# Side-chain swaps in a nanobody against a bacterial TonB C-terminal domain-containing protein

Target sequence: MLRHPDIQYFVLLKRVFKTTFDPIGALRAAFTNNQITRGSVETVLGVTLDAKGNLAELFVFKSSGISEYDQETLRTIRASAPFSTPPQKLLDAEGVIRMSWTFTVYL

Starting nanobody, numbered sequentially along the chain: QVQLVESGGGPVEAGGSLRLSCAASGRTSSIYAMAWFRQAPGKEREFLSVLFWSSGETSIADSVKGRFTMSRDPAKITVYLQMNGLKPEDTAVYYCAALRLGEGGLGPFGFGTFDWGQGTQVTVSS

The two are predicted to dock like this:
Amino acid sequence: MLRHPDIQYFVLLKRVFKTTFDPIGALRAAFTNNQITRGSVETVLGVTLDAKGNLAELFVFKSSGISEYDQETLRTIRASAPFSTPPQKLLDAEGVIRMSWTFTVYL
Amino acid sequence: QVQLVESGGGPVEAGGSLRLSCAASGRTSSIYAMAWFRQAPGKEREFLSVLFWSSGETSIADSVKGRFTMSRDPAKITVYLQMNGLKPEDTAVYYCAALRLGEGGLGPFGFGTFDWGQGTQVTVSS
Repeated sequence: MLRHPDIQYFVLLKRVFKTTFDPIGALRAAFTNNQITRGSVETVLGVTLDAKGNLAELFVFKSSGISEYDQETLRTIRASAPFSTPPQKLLDAEGVIRMSWTFTVYL
Repeated sequence: QVQLVESGGGPVEAGGSLRLSCAASGRTSSIYAMAWFRQAPGKEREFLSVLFWSSGETSIADSVKGRFTMSRDPAKITVYLQMNGLKPEDTAVYYCAALRLGEGGLGPFGFGTFDWGQGTQVTVSS
């Protein structure tokens, strides 16, 4: 039952990540080292927040194949914490919200 | 909106093996990935492995790499966790999760949410 207010929480998180994410250095390094072999660079992270918006869990679901890019996506999540308090209805039985977040740059 | 049922847990001796199964039903066509987690008594839930459904590609957490392998049966919308060389510290409730992507999909700053199973207990005796 995701409704308009629930989507707004994810929109808030997206805006924070957009403001914080700075992949330029990692991408320049990857170009210089001939590491870019595709039309895009993408990392998928698992992110868990507790009921107060603190970061409880962070891990890489899918690596981009570029270590510095993956590290920048992880830095983005950590630097964005603590997050706005999640709406109660988004919390699971353990009192956390478990999400994935995909960071994609099209080249 | 995806229902998940784990099975295959139980007692096992140290050094032994178990194969966990997770069958998905419901809106399974929207599944992007399926994953295994575990939670030991008094600890936070720990990510173990993920399988991306369209490609079949897997990723395994470093803590269990070399001992655990994830696979699938696409005909049954089922994933497996093969656990070898089990140790007492592997004792936990093992959870299956299905990742469904939300608005934005795989685009820049896309998000997803998980549907969870009830868990299956694995107990490794020394």

All structures and binding effects described here are computed predictions, not measurements.

## 1. F109→D

The swap F109→D, in the nanobody's CDR3, is predicted to be deleterious. F109 rests against target K14, F17, K18, F21 and F103, whereas the aspartate variant cannot be placed reliably. Despite the two lysines, this patch probably needs nonpolar bulk more than a complementary charge. The starting design remains the baseline.

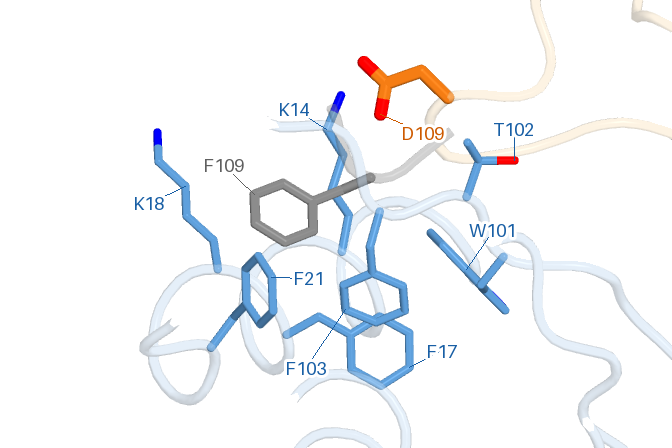
F109→D, overlaid on the earlier pose near target K14, F17, K18, F21 and F103, with the old side chain gray, the new one orange and target residues blue. Each close-up shows one of several predicted models, with close polar atoms joined by dashes; the discussion ignores those that don't recur across predictions.

## 2. Y32→W

With Y32→W in CDR1, the variant scores above the baseline. Tyrosine only grazes target V44, while tryptophan settles against it. The larger ring plausibly covers this hydrophobic strand residue better, although binder L99 loses its contact with target S100. W32 is carried forward.

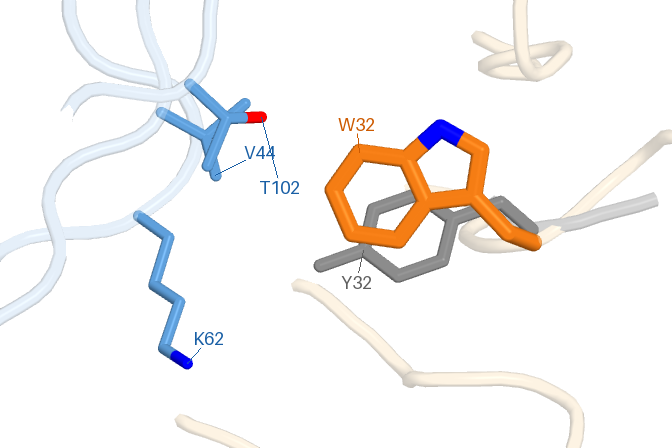
Y32→W beside target V44, K62 and T102.

## 3. W32→M

W32→M is expected to hurt greatly. In place of the tryptophan's contact with target V44, the model finds no dependable arrangement for the complex. Methionine is also hydrophobic, so the broad, rigid shape of the ring may be what matters. W32 stays.

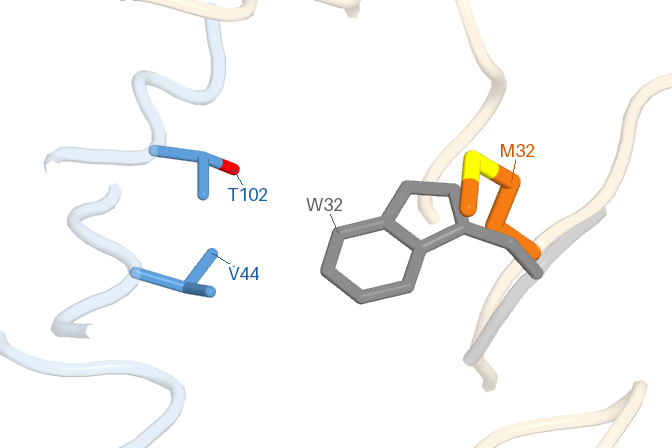
W32→M near target V44 and T102.

## 4. E103→L and G110→R

Together, the CDR3 swaps E103→L and G110→R make the nanobody more likely to bind, by the model. Binder position 103 trades a contact with target L2 for one with I7, a suitably nonpolar partner for leucine. R110 keeps the glycine's backbone hydrogen bond to target T102, lies against that residue, and adds a salt bridge to E42 and a hydrogen bond to T104. Binder F109 also gains contact with target W101. Either swap could be responsible, and both enter the baseline.

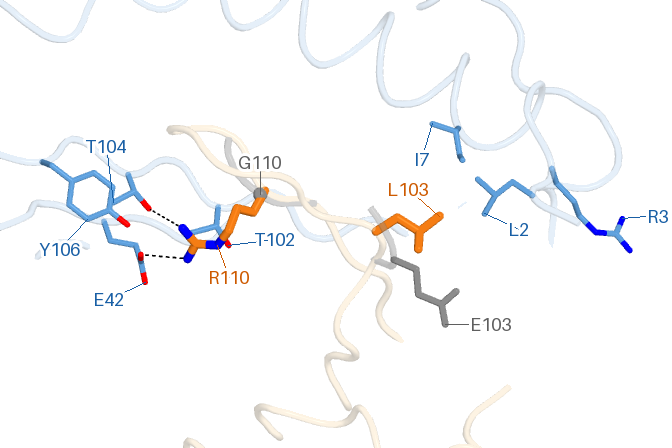
E103→L and G110→R with target L2, I7, E42, T102 and T104.

## 5. W32→L

The W32→L variant scores below the baseline. Leucine makes no consistent contact with the target, so the tryptophan's hold on V44 is lost, and binder L99 regaining target S100 evidently does not compensate. Tyrosine, methionine and leucine all trail tryptophan, which suggests that reaching V44 takes a large ring. W32 is retained.

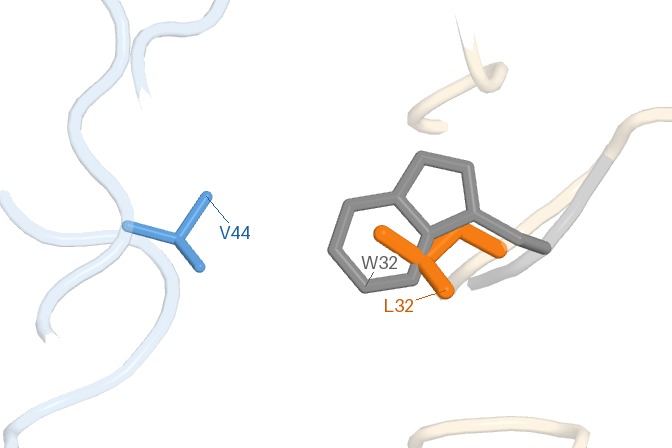
W32→L beside target V44.

## 6. L99→Q

In CDR3, L99→Q is predicted to be strongly deleterious. Leucine leans on the ring of target F61, and with glutamine the binding geometry becomes uncertain. A polar amide is probably costly to bury against this aromatic surface. The baseline keeps L99.

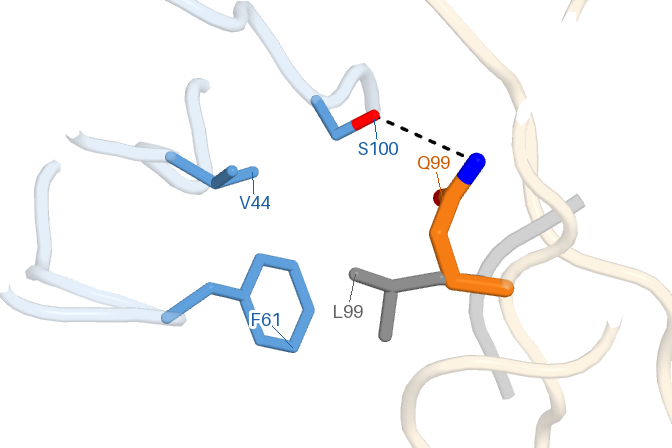
L99→Q near target V44, F61 and S100.

## 7. F114→L

F114→L, also in CDR3, leaves the nanobody far less likely to bind, by the model. F114 spans target G46, F59, F61, R98 and M99, and its backbone hydrogen-bonds to that of R98. The leucine variant yields no trustworthy complex. A smaller, branched side chain presumably cannot fill the space that the flat ring occupies, and the swap is dropped.

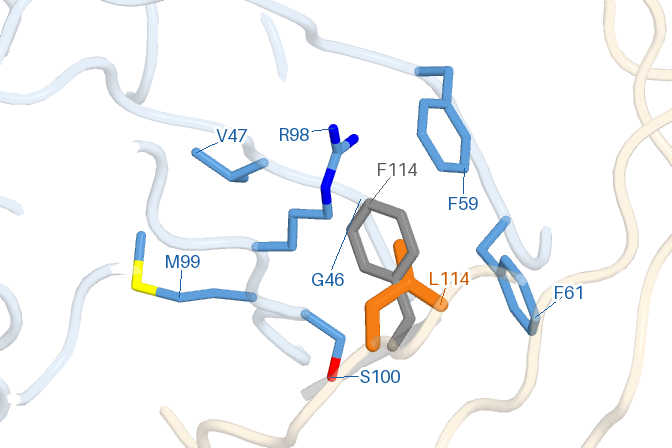
F114→L among target G46, F59, F61, R98 and M99.

## 8. T113→F

The neighbouring CDR3 swap T113→F is expected to help greatly. Threonine merely brushes target R98, M99 and S100, whereas phenylalanine reaches L2, F10 and I97. Binder F111 also picks up target L2. The two rings appear to join a hydrophobic cluster that the short, polar threonine leaves underused. F113 joins the baseline.

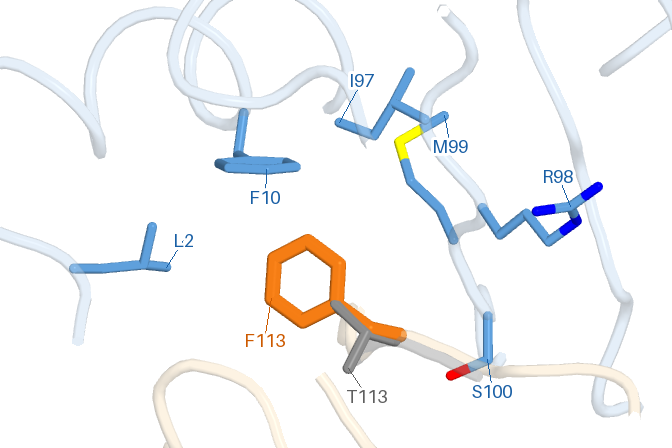
T113→F with target L2, F10, I97, R98, M99 and S100.

## 9. F52→W and P108→I

Combining F52→W in CDR2 with P108→I in CDR3 gives a variant that scores far below the baseline. Beforehand, F52 lies along target K62 and P108 forms a backbone hydrogen bond with target T104. Afterwards, the model cannot settle on a pose. Tryptophan might crowd its site, or losing proline might loosen the loop, but the effects cannot be separated. Neither swap is kept.

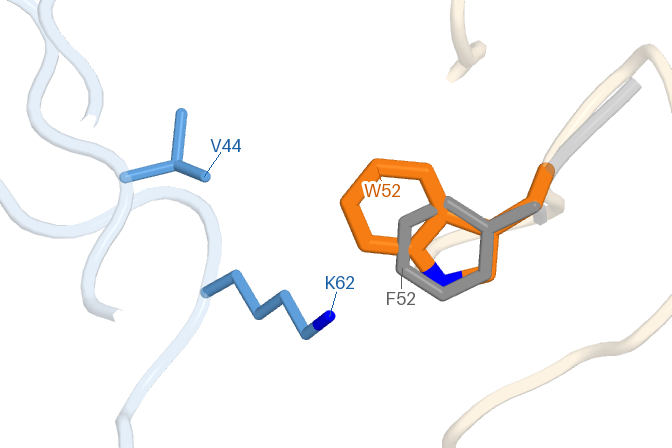
F52→W, overlaid on the earlier pose near target V44 and K62.

## 10. W32→L and F113→D

The pair W32→L and F113→D is predicted to be strongly deleterious. L32 again fails to hold target V44. D113 gives up target L2, F10 and I97 and only skims R98, M99 and S100, while binder F109 gains target K14. Since W32→L alone carries a smaller penalty on an earlier baseline, replacing a ring with a charge at the hydrophobic cluster probably adds to the damage. The baseline is unchanged.

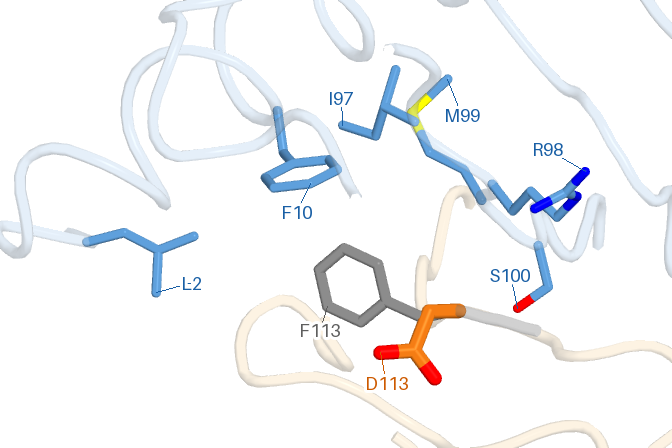
F113→D with target L2, F10, I97, R98, M99 and S100.

## 11. V50→L

V50→L in CDR2 is predicted to be beneficial. Valine makes marginal contact with target F61. Leucine, one carbon larger, rests against target K62, and the binder's framework F47 gains contact with F61. The extra reach may let leucine use the nonpolar stem of the lysine while leaving room for F47. L50 is carried forward.

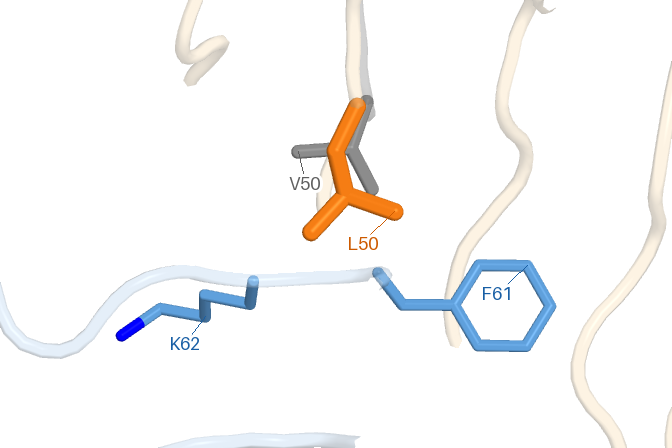
V50→L beside target F61 and K62.

## 12. L99→M

L99→M is expected to hurt. Methionine touches target F61 just as leucine does, but binder A35 loses its contact with that ring. With glutamine also disfavored, the position seems to prefer a compact, branched hydrocarbon to a longer, flexible chain. L99 remains.

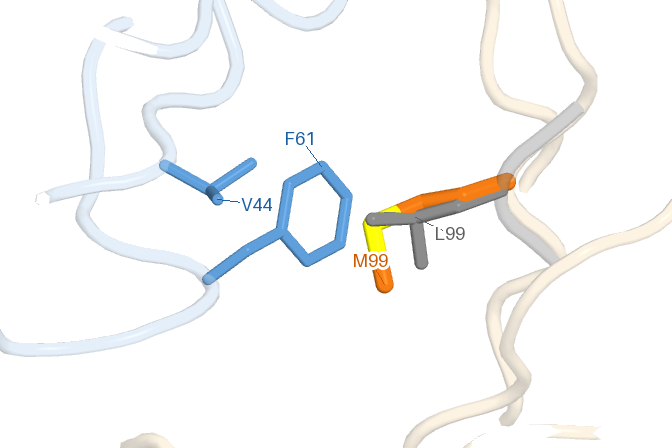
L99→M near target V44 and F61.

## 13. G112→A

After G112→A in CDR3, the variant is much less likely to bind, by the model. Glycine's backbone makes two hydrogen bonds with target S100, and alanine keeps only the one between the backbones. The binder's framework W116 also loses its hydrogen bond to target E57. Even a methyl group may be too much where the loop runs so close to the target strand. G112 stays.

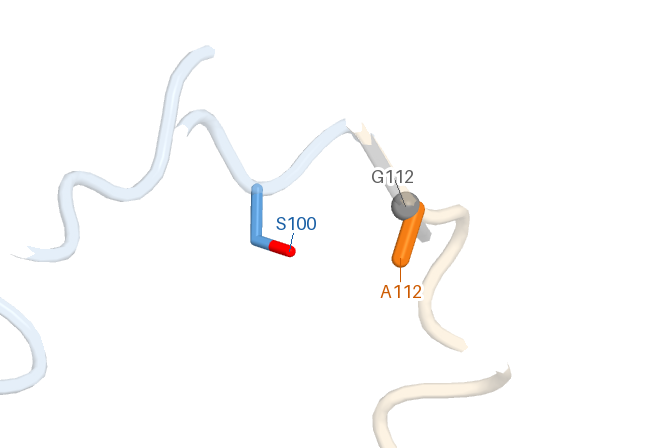
G112→A beside target S100.

## 14. R110→K

The swap R110→K is predicted to be roughly neutral. Lysine preserves the backbone hydrogen bond to target T102 but loses the close side-chain contact with it and the salt bridge to E42. Those interactions therefore seem to contribute little, although both residues are positive and a general benefit of charge remains possible. The baseline retains R110.

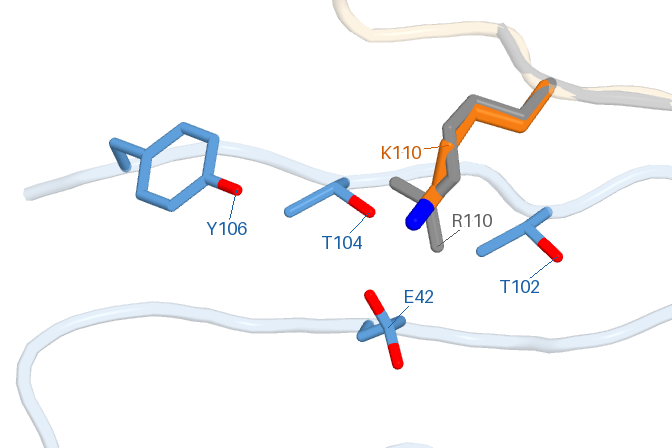
R110→K with target E42, T102, T104 and Y106.

## 15. L50→M

With L50→M, the nanobody scores below the baseline. Methionine contacts target F61 instead of K62, and binder F47 loses F61. This resembles the valine arrangement, suggesting that position 50 serves best when it engages K62 and leaves F61 to its neighbours. L50 is kept.

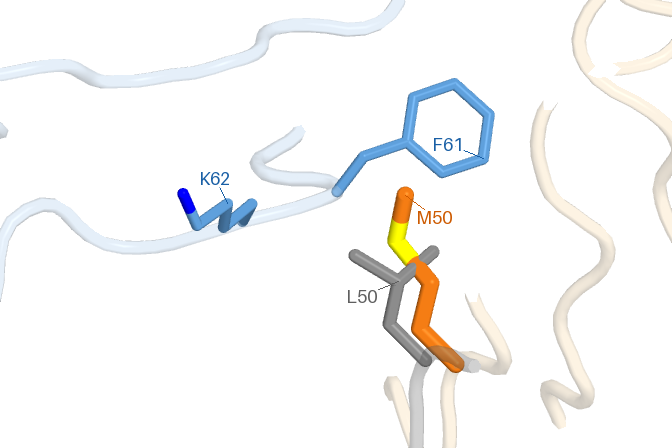
L50→M beside target F61 and K62.

## 16. L50→W

L50→W is expected to hurt severely. Tryptophan reaches target F61 as well as the K62 that leucine touches, yet binder L103 loses target L2 and binder W116 loses its hydrogen bond to target E57. These distant losses suggest that the bulky ring shifts the whole nanobody. The swap is not adopted.

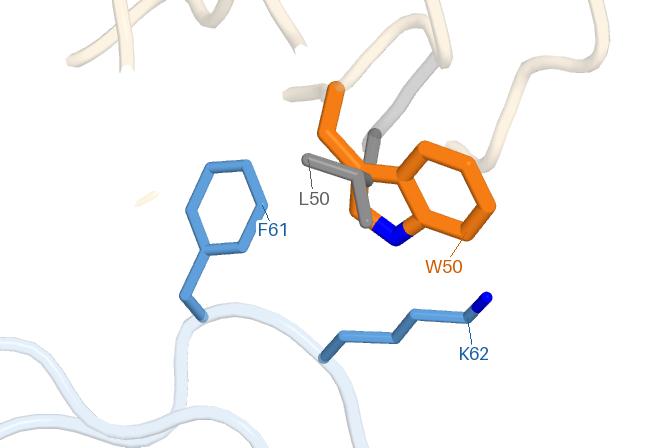
L50→W beside target F61 and K62.

## 17. F109→I

The F109→I variant scores about level with the baseline. Isoleucine keeps target F17, K18, W101 and F103, loses F21, and gains both a contact and a backbone hydrogen bond with K14. Binder F113 meanwhile loses target I97. Set beside the aspartate variant, this implies that the site needs a hydrophobic side chain, though not necessarily an aromatic one. F109 stays.

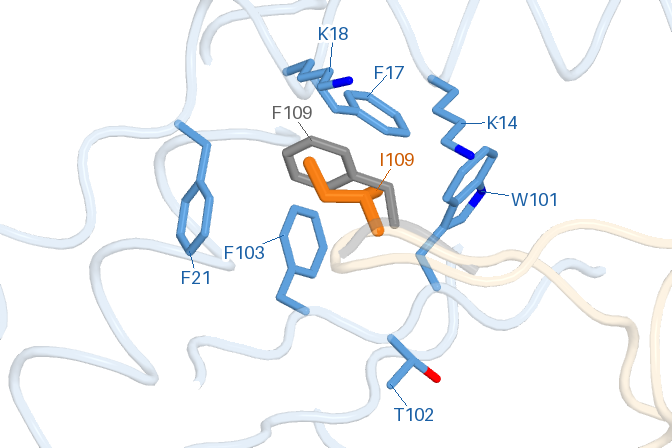
F109→I among target K14, F17, K18, F21, W101 and F103.

## What the target wants from a binder

The best design carries Y32→W, V50→L, E103→L, G110→R and T113→F. It scores far above the starting nanobody, and its interface is predicted with confidence.

Final sequence: QVQLVESGGGPVEAGGSLRLSCAASGRTSSIWAMAWFRQAPGKEREFLSLLFWSSGETSIADSVKGRFTMSRDPAKITVYLQMNGLKPEDTAVYYCAALRLGLGGLGPFRFGFFDWGQGTQVTVSS

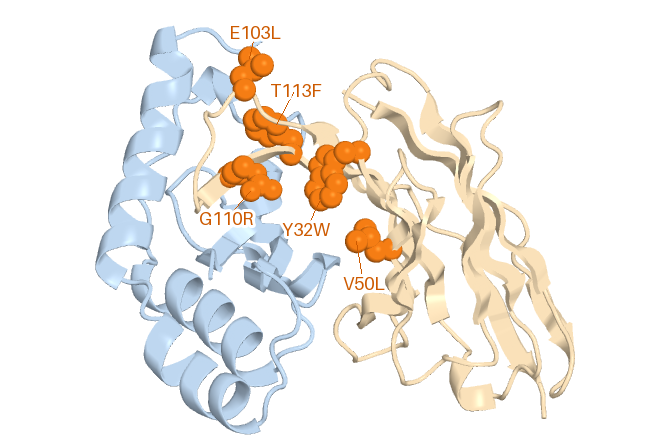
The final complex, with the target pale blue, the nanobody pale orange and side chains that differ from the start as orange spheres.

The predictions favor a CDR3 that pairs with the target's strand, through backbone hydrogen bonds from binder positions 108, 110, 112 and 114 to target T104, T102, S100 and R98, respectively. Glycine is preferred at 112, while arginine and lysine serve about equally at 110.

Hydrophobic side chains appear to carry the rest. On the helical side, the model favors phenylalanine or isoleucine at binder 109, against target F17, K18 and F103, and phenylalanine at 113, joining binder F111 at target L2 and F10. Around target F59 and F61, it favors phenylalanine at 114 and leucine at 99, alongside the binder's framework F37, F47 and W116. Tryptophan at 32 covers target V44, and leucine at 50 meets target K62.

The predictions argue against acidic or polar side chains in these hydrophobic sites, smaller replacements for binder W32 or F114, methionine at 50 or 99, and excess bulk at 50 or 112.